The target was a bacterial FHA domain-containing protein.

Target sequence: MLRLFRRKPEEQKPEQEKQGQEGETKPKSPLEFLCEQPTDGAWLETSDKEGRKLFLPLTCNSILLGTSDECDAKLTENLVGWEKVREKHARIENWRGQWVLVSFDKNSPIFVNGKRTGENVLRDGWEIQLGENGIRFVFREAKPQG

Starting minibinder sequence: QKLSFLSSETVRQLAKGISKWMLDRMKYKLENYGVSPEEIKSFTDEEVMAKFLEYQGYTDEEAIEYFRNNEDFQ

Backbone model:
């Protein structure tokens, strides 16, 4: 009887800094938005409040996005909708050769092509959004396919 | 009284409708939560789904809405 889930003794895992797992040491510097489009790999594209295009290269297999300095990619007020984004909002992961957008928790809304989701694979040209009416990006991937 | 746990029918429907790739990813995340590979190999698809959703804290409604119709998984 699988529905015999008794009241769990609360979150056996604190939903935050259980840090031994995500490469407990992010030894590299935080990622920064660039003004030039990357030529290989994968990246996020967005525009700042002045219409300037910005690019975030996805240079490791797990990238935490949010407004906190603790994030691997910090989202700042120069982006439209940043106030709808949590301190730790979403993670972009590469798993078995595919990029995946994952919400940090169920209270951190993410959308892929306009559809609210908990996590989803990303494909070249797809739109993502962090936060309700939040920051919009386009996911891009340079690969030898057409 | 309200139980905050997912119903077994919700878990069964989600496990039946989700791709193998996504199930394999859930197993990967269970390893990150500390579940041994041996235990994971013994789980049915429903048990994998139930454990994953328990760690994430989704209600039945949230799990159905955010995962059931995600045909973009490969």

Every structure and every verdict on binding below came from computation rather than from experiment.

The first variant carried Ala15Leu, in helix 1 of the binder, and its predicted effect on binding was neutral. Neither side chain made a lasting contact with the target. The binder settled a little differently: its Lys29 traded a salt bridge with target Glu119 for one with Glu93, and its Tyr66 moved from target Arg116 toward Gly118 and Glu119. These exchanges apparently balanced out, and the starting design remained the baseline, the best design so far.

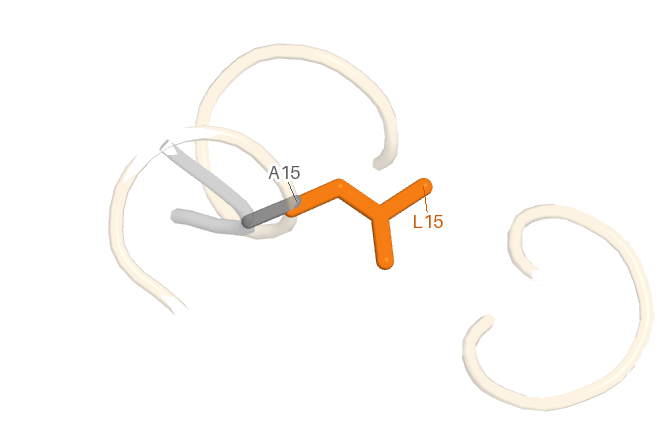
Ala15Leu, with the old side chain in gray and the new one in orange; target residues, blue in these close-ups, are too distant to be drawn here. In every panel, a dashed line is a polar contact in that particular model; the text follows the consensus of the predictions, so the two can differ.

With Arg25Lys, in binder helix 2, predicted affinity was compromised. Arginine had formed salt bridges with Glu93 and Glu119 on the target's strands while lying against Trp95 and Val100. With lysine, the complex could not be modelled reliably. Lysine keeps the positive charge but lacks the broad, flat guanidinium group that can span neighboring carboxylates and rest on an aromatic ring, so charge alone was probably insufficient. The baseline kept arginine.

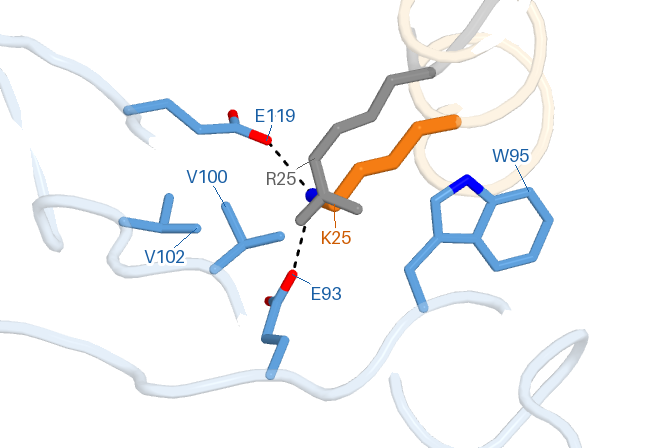
Arg25Lys, shown with target Glu93, Trp95, Val100 and Glu119.

Per the model, Tyr55Ile, in binder helix 4, greatly boosted affinity for the target. Neither residue touched the target consistently, so direct contacts did not explain the gain. The binder did shift: its Trp21 gained a hydrogen bond to target Gln98, and its Asp24 came against Trp95 and Arg96. Meanwhile, binder Trp21 left target Val100, Tyr33 left Lys13, and Tyr66 lost its hydrogen bond to Arg116. A smaller, branched side chain may have changed how the binder's helices fitted together. This variant became the baseline.

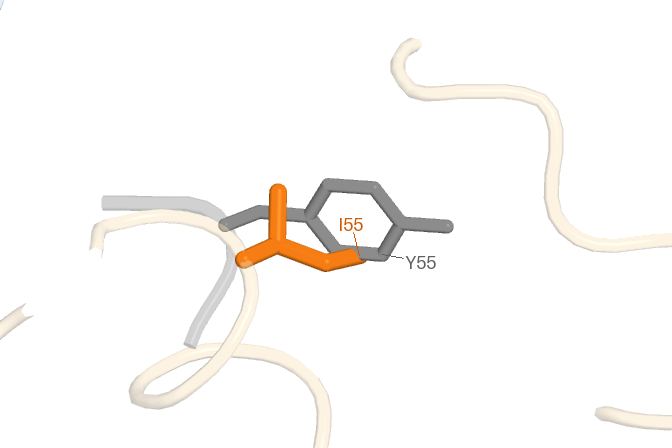
Tyr55Ile, with the old binder laid onto the new pose and no target residue near enough to draw.

The next variant combined Gly34Ala and Asn69Leu, in binder loops, with Glu65Gly in helix 5. The predicted effect was strongly unfavorable for binding. Position 34 gave up only a glancing contact with target Lys13, but glycine at 65 removed a salt bridge to Arg116. Asn69 had rested against target Lys115 and hydrogen-bonded with Arg116 and Asn120, whereas leucine made only packing contacts, with Val112, Asn120 and Trp126. Binder Asp24 also lost its hold on target Trp95 and Arg96. The loss of polar pairings was a plausible cause, although no single substitution could be blamed. None was kept.

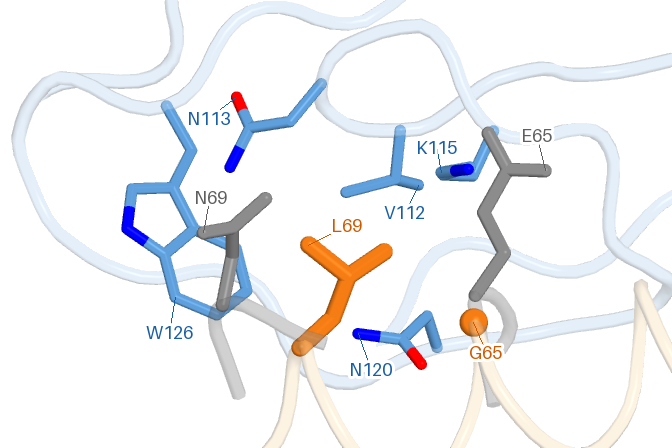
Asn69Leu and Glu65Gly, with the old binder laid onto the new pose, near target Val112, Lys115, Asn120 and Trp126.

For Arg25Phe, predicted affinity was severely compromised, and no dependable binding arrangement emerged. An aromatic ring might in principle suit target Trp95 and Val100, but it offers nothing to the carboxylates of Glu93 and Glu119. The site seemed to require polar and nonpolar complementarity from the same side chain. The baseline was unchanged.

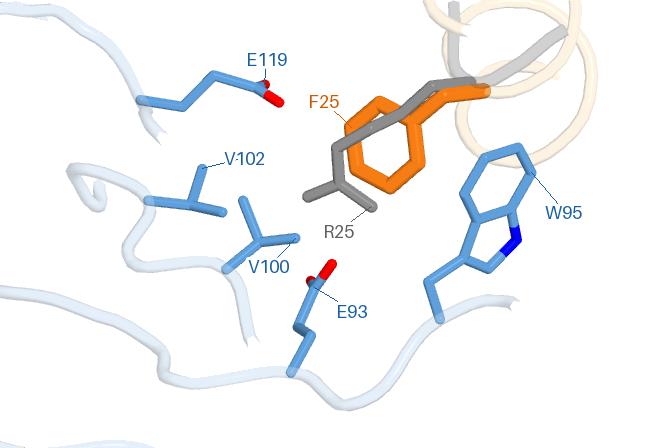
Arg25Phe, laid onto the earlier design's pose, with target Glu93, Trp95, Val100 and Glu119.

Tyr66Phe, in binder helix 5, was predicted to lower affinity sharply. In the baseline, Tyr66 lay along target Gly118 and Glu119, with a backbone hydrogen bond to the former and a side-chain hydrogen bond to the latter. Phenylalanine, which lacks only the hydroxyl, sat instead against Arg116 and Thr117, its backbone bonding to Thr117. Across the interface, binder Asp24 left target Trp95 and Arg96. The hydrogen bond to Glu119 probably helped hold the binder in register, and tyrosine was retained.

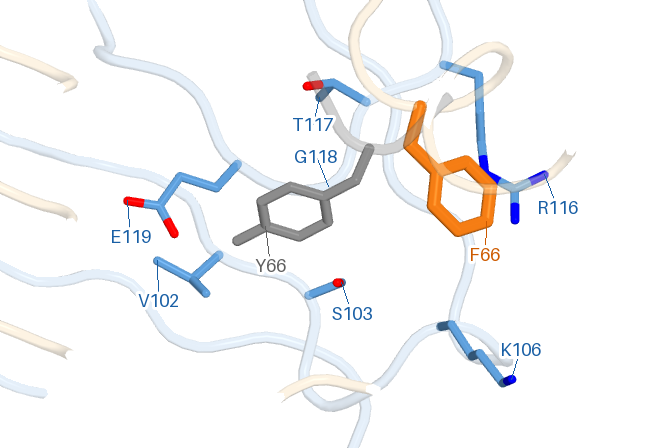
Tyr66Phe beside the target stretch from Arg116 to Glu119.

Tyr66Leu likewise had a strongly unfavorable predicted effect on binding. Leucine touched target Thr117 and Gly118 but reproduced none of the tyrosine's hydrogen bonds. As the binder shifted, its Glu65 lost the salt bridge to target Arg116 and its Arg68 lost a backbone bond to Thr117. Together with the phenylalanine result, this suggested that hydrophobic bulk could not replace a hydrogen-bond donor here. The variant was set aside.

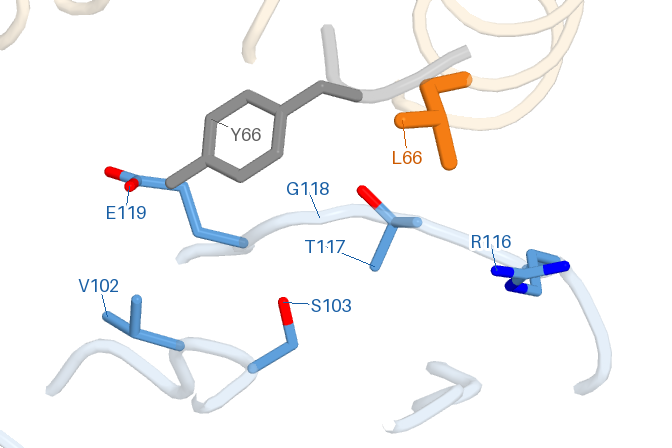
Tyr66Leu, shown with target Arg116, Thr117, Gly118 and Glu119.

With Asp72Asn, in the binder's C-terminal loop, predicted affinity improved. Aspartate had simply rested on target Val121. Asparagine kept that contact and added a hydrogen bond to Gln98, while binder Trp21 gave up its own bond to Gln98 and regained contact with Val100. An amide is nearly the same size as a carboxylate, but it can donate hydrogen bonds and is easier to bury beside a valine, which may account for the gain. Asn72 joined Ile55 in the baseline.

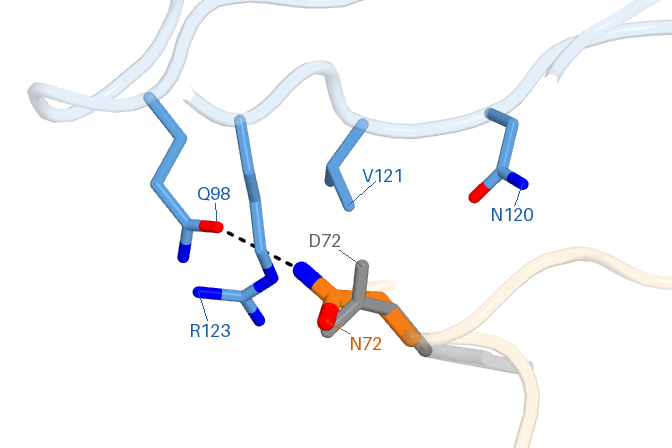
Asp72Asn, shown with target Gln98, Asn120, Val121 and Arg123.

According to the model, Glu65Ile lowered affinity for the target. Isoleucine still leaned on target Arg116 but could not form the glutamate's salt bridge. Since the other contacts held, the missing charge pair was the simplest explanation, though beta-branched residues are also less comfortable in helices. Glutamate stayed.

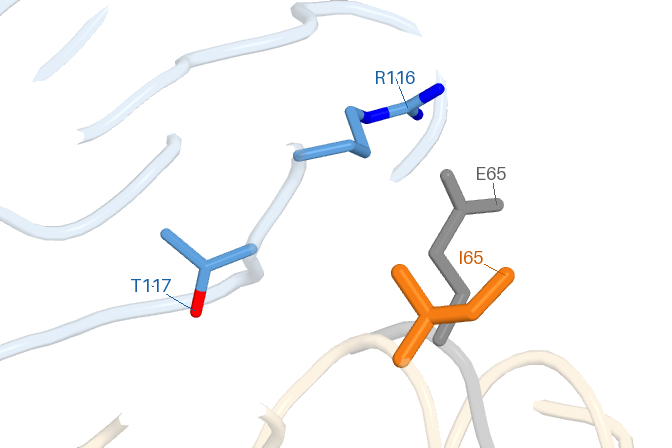
Glu65Ile next to target Arg116 and Thr117.

The predicted effect of Asn69Glu was highly unfavorable for binding. Asparagine had touched target Lys115, bonded through its side chain to the backbone of Arg116, and bonded through its own backbone to Asn120. Glutamate only grazed Lys115 and Asn120, forming no salt bridge despite the nearby lysine. Further along the loop, binder Glu71 left target Trp126 and Asn72 left Val121. The longer, charged side chain probably fitted poorly where a short amide had secured the loop. The baseline stood.

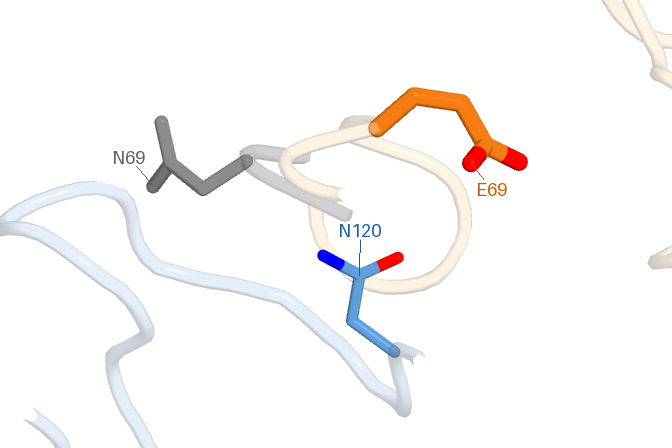
Asn69Glu near target Asn120, with the old binder laid onto the new pose.

For Glu31Ile, Glu65Met and Tyr66His together, predicted affinity was essentially unaltered. Position 31, in binder helix 2, stayed clear of the target. Methionine at 65 lost the salt bridge but lay against both target Arg116 and Thr117. Histidine at 66 preserved the contacts with Gly118 and Glu119, including the side-chain hydrogen bond to Glu119 that phenylalanine and leucine could not make. Elsewhere, binder Lys29 gained a salt bridge to target Glu93, while Asn72 left Val121. The result was consistent with a need for a polar ring at 66, although gains and losses among the substitutions may have cancelled. The baseline was not replaced.

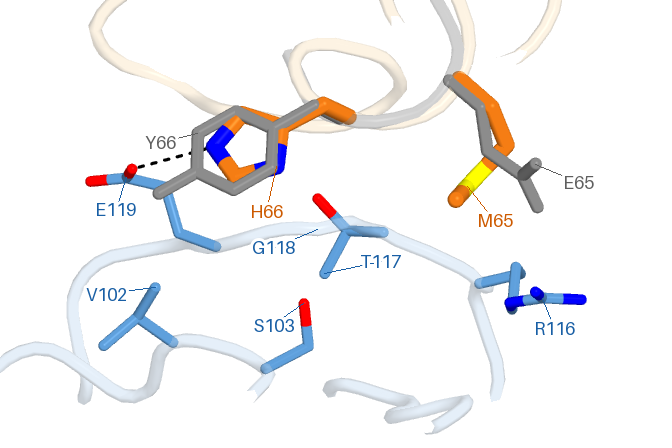
Tyr66His and Glu65Met, with the old binder laid onto the new pose, along target Arg116 to Glu119.

Met22Ala, in binder helix 2, was computed to lower affinity greatly. Methionine had lain against target Glu119, which alanine did not reach. Other contacts went too: binder Tyr58 with target Lys106, Glu65 packing against Arg116, and the backbone bond from Tyr66 to Gly118. Such scattered losses suggested that methionine also supported the neighboring parts of the binder. It was kept.

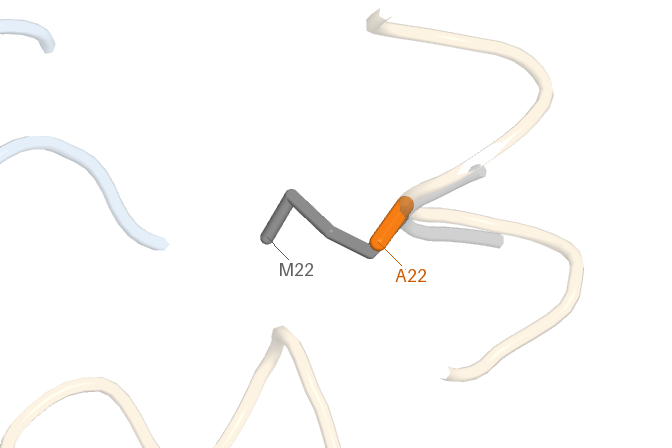
Met22Ala, with the old binder laid onto the new pose and no target residue within drawing range.

Asp24Val, on the same helix, had a strongly unfavorable predicted effect. Aspartate had sat against target Trp95 and Arg96 and formed a salt bridge with the arginine. With valine, the binder's placement became too uncertain to read new contacts from. Removing the charge partner of this target loop was a likely cause, and the baseline retained aspartate.

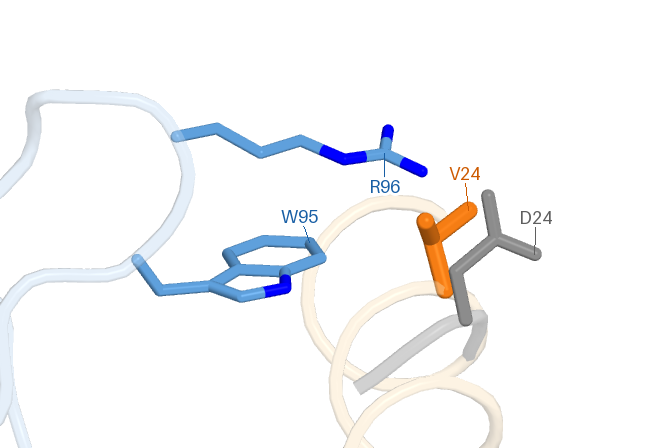
Asp24Val facing target Trp95 and Arg96.

With Lys29Arg in helix 2, plus Arg68Glu and Glu71Pro in the C-terminal loop, predicted affinity improved. Arginine at 29 maintained the salt bridge to target Glu119, though it came near the like-charged Arg91. Position 68 lost its backbone bond to target Thr117. Glu71 had formed a salt bridge with target Arg123 and a backbone bond to Asn120; proline gave these up, kept the contact with Trp126 and added Val121. Binder Asn32 also gained a backbone bond to target Lys18, and Tyr33 met Glu17. Proline may have stiffened the loop while suiting a nonpolar patch, but the credit could not be divided. All three substitutions entered the baseline.

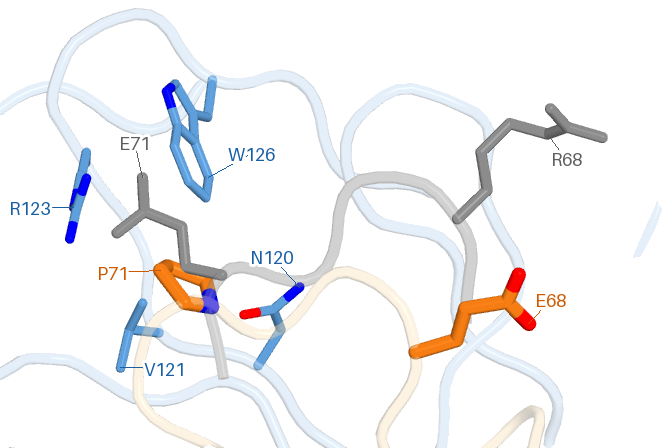
Glu71Pro and Arg68Glu, shown with target Asn120, Val121, Arg123 and Trp126.

Per the model, Arg25Met sharply lowered affinity, again leaving no trustworthy complex. Methionine is long and flexible enough to mimic arginine's hydrocarbon stem against target Trp95 and Val100, but it cannot pair with Glu93 or Glu119. Like phenylalanine, it seemed to meet only the nonpolar part of the site's needs, and it was not adopted.

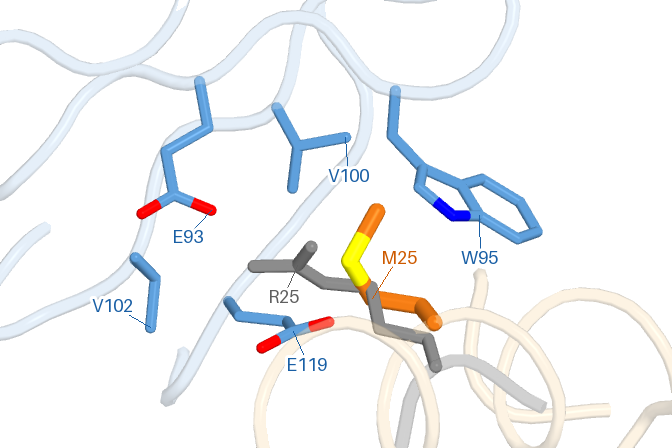
Arg25Met among target Glu93, Trp95, Val100 and Glu119.

The predicted effect of Asn70Gln, in the binder's C-terminal loop, was very unfavorable for binding. Asparagine had bonded to the backbone of target Glu119 and touched Asn120. Glutamine kept the Glu119 bond and added bonds to Thr117 and the Gly118 backbone, but left Asn120. The binder shifted, parting its Trp21 from target Gln98, Asn32 from Lys18 and Tyr33 from Glu17. The extra methylene may have bought local hydrogen bonds at the expense of the overall fit. Asparagine remained.

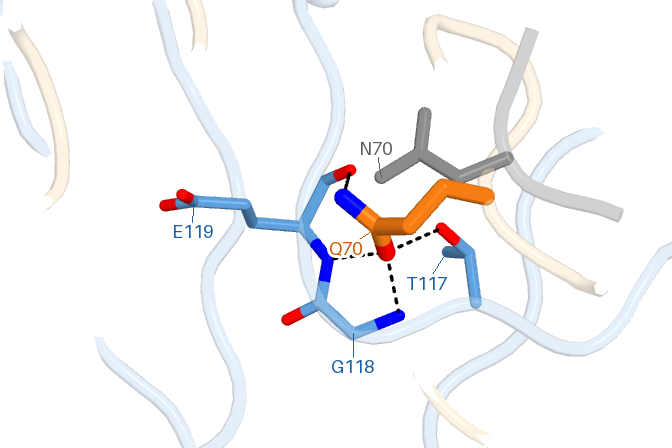
Asn70Gln, with the old binder laid onto the new pose, beside target Thr117, Gly118 and Glu119.

For Glu54Pro, in binder helix 4, predicted affinity was heavily compromised. Glutamate had formed a salt bridge with Arg6 near the target's N-terminus, whereas proline merely brushed Leu4. Binder Arg25 also lost its packing against target Val100 and Glu119, and Glu65 its packing against Arg116. Proline cannot donate a backbone hydrogen bond and often distorts helices, so disturbed structure may have mattered as much as the missing charge. The baseline was kept.

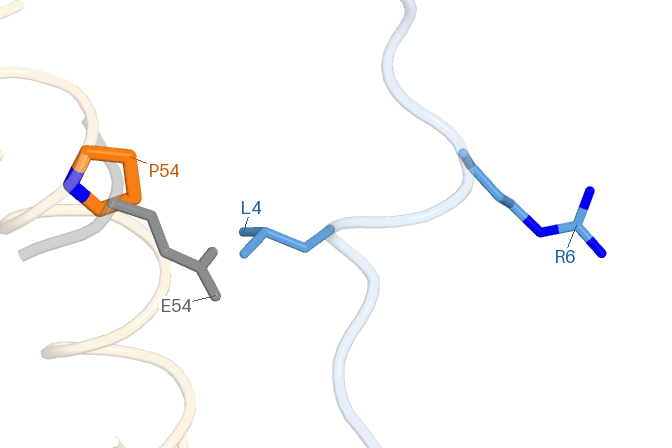
Glu54Pro, shown with target Leu4 and Arg6.

Arg25Lys, now made on the current baseline, was predicted to lower affinity steeply. As before, no reliable arrangement replaced the one in which arginine engaged target Glu93, Glu119, Trp95 and Val100. The intervening substitutions had not made lysine an adequate stand-in, reinforcing the inference that arginine's shape mattered along with its charge. Arginine stayed.

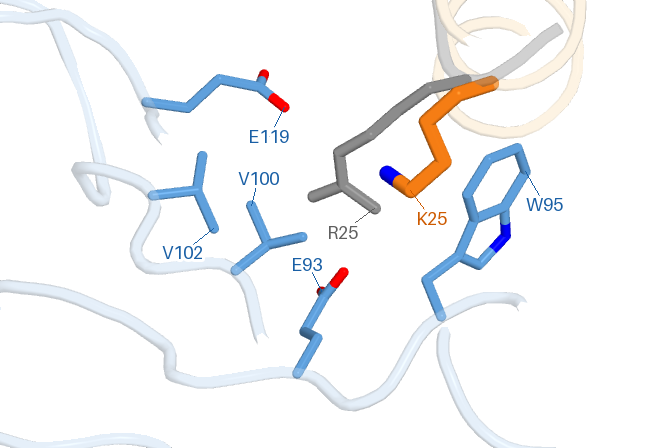
Arg25Lys, laid onto the earlier design's pose, with target Glu93, Trp95, Val100 and Glu119.

Tyr33Ala, in binder helix 2, had an unfavorable predicted effect on binding. Tyrosine had rested against target Glu17, while alanine made no persistent contact. Binder Asn32 lost its backbone bond to target Lys18, and Glu65 lost its salt bridge to Arg116. Binder Arg29 moved away from target Arg91, but that relief apparently did not compensate. The ring probably helped hold the target's N-terminal segment alongside the helix, and it was retained.

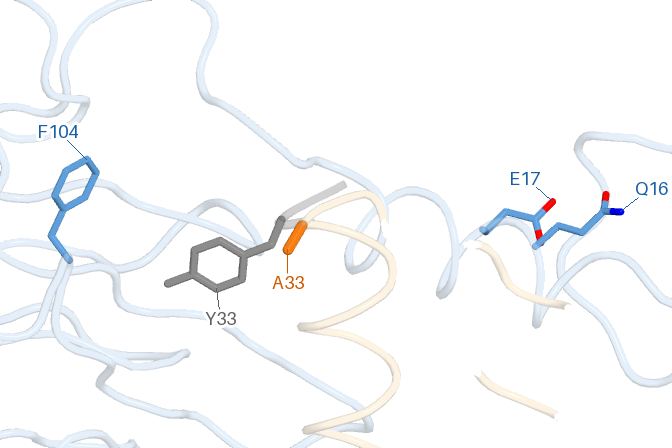
Tyr33Ala near target Gln16, Glu17 and Phe104.

The best design overall therefore carried Lys29Arg, Tyr55Ile, Arg68Glu, Glu71Pro and Asp72Asn. It was predicted to bind far better than the starting design, with a confidently modelled interface.

Final minibinder sequence: QKLSFLSSETVRQLAKGISKWMLDRMKYRLENYGVSPEEIKSFTDEEVMAKFLEIQGYTDEEAIEYFENNPNFQ

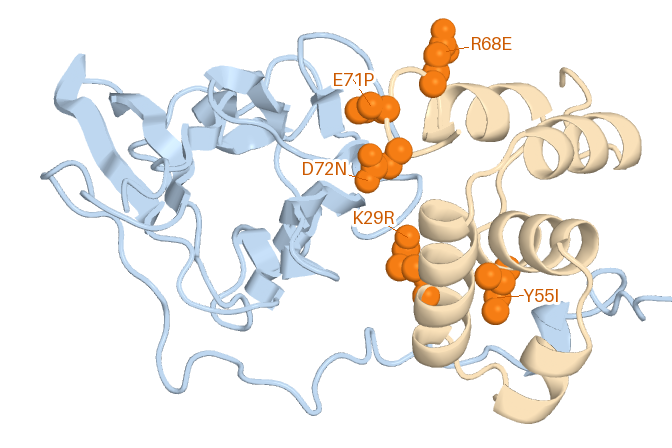
The final complex, with the target in pale blue, the binder in pale orange, and side chains that differ from the start as orange spheres.

For this target, the predictions favored a helix laid across the strands bearing Glu93, Trp95, Val100 and Glu119. Its central residue was binder Arg25, which no tested replacement matched. Around it, the favored design had a large aromatic at 21 against target Trp95 and Val100, a long nonpolar side chain at 22, an acid at 24 for target Arg96, a base at 29 for Glu119, and a ring at 33 near Glu17.

Along target Lys115 to Val121, the predictions favored precise hydrogen bonding: a ring at binder position 66 able to donate to Glu119, and short amides at 69 and 70. An amide at 72 suited target Gln98, and proline at 71 fitted against Val121 and Trp126, although it was tested only in combination. Acids at binder positions 54, 62 and 65 paired with target Arg6, Lys106 and Arg116, respectively, and isoleucine was preferred to tyrosine at 55, away from the interface. The changes to avoid, by these predictions, were replacing Arg25, putting purely nonpolar residues at 24 or 66, lengthening the asparagines at 69 and 70, trimming Met22 or Tyr33 to alanine, and placing proline at 54 in helix 4.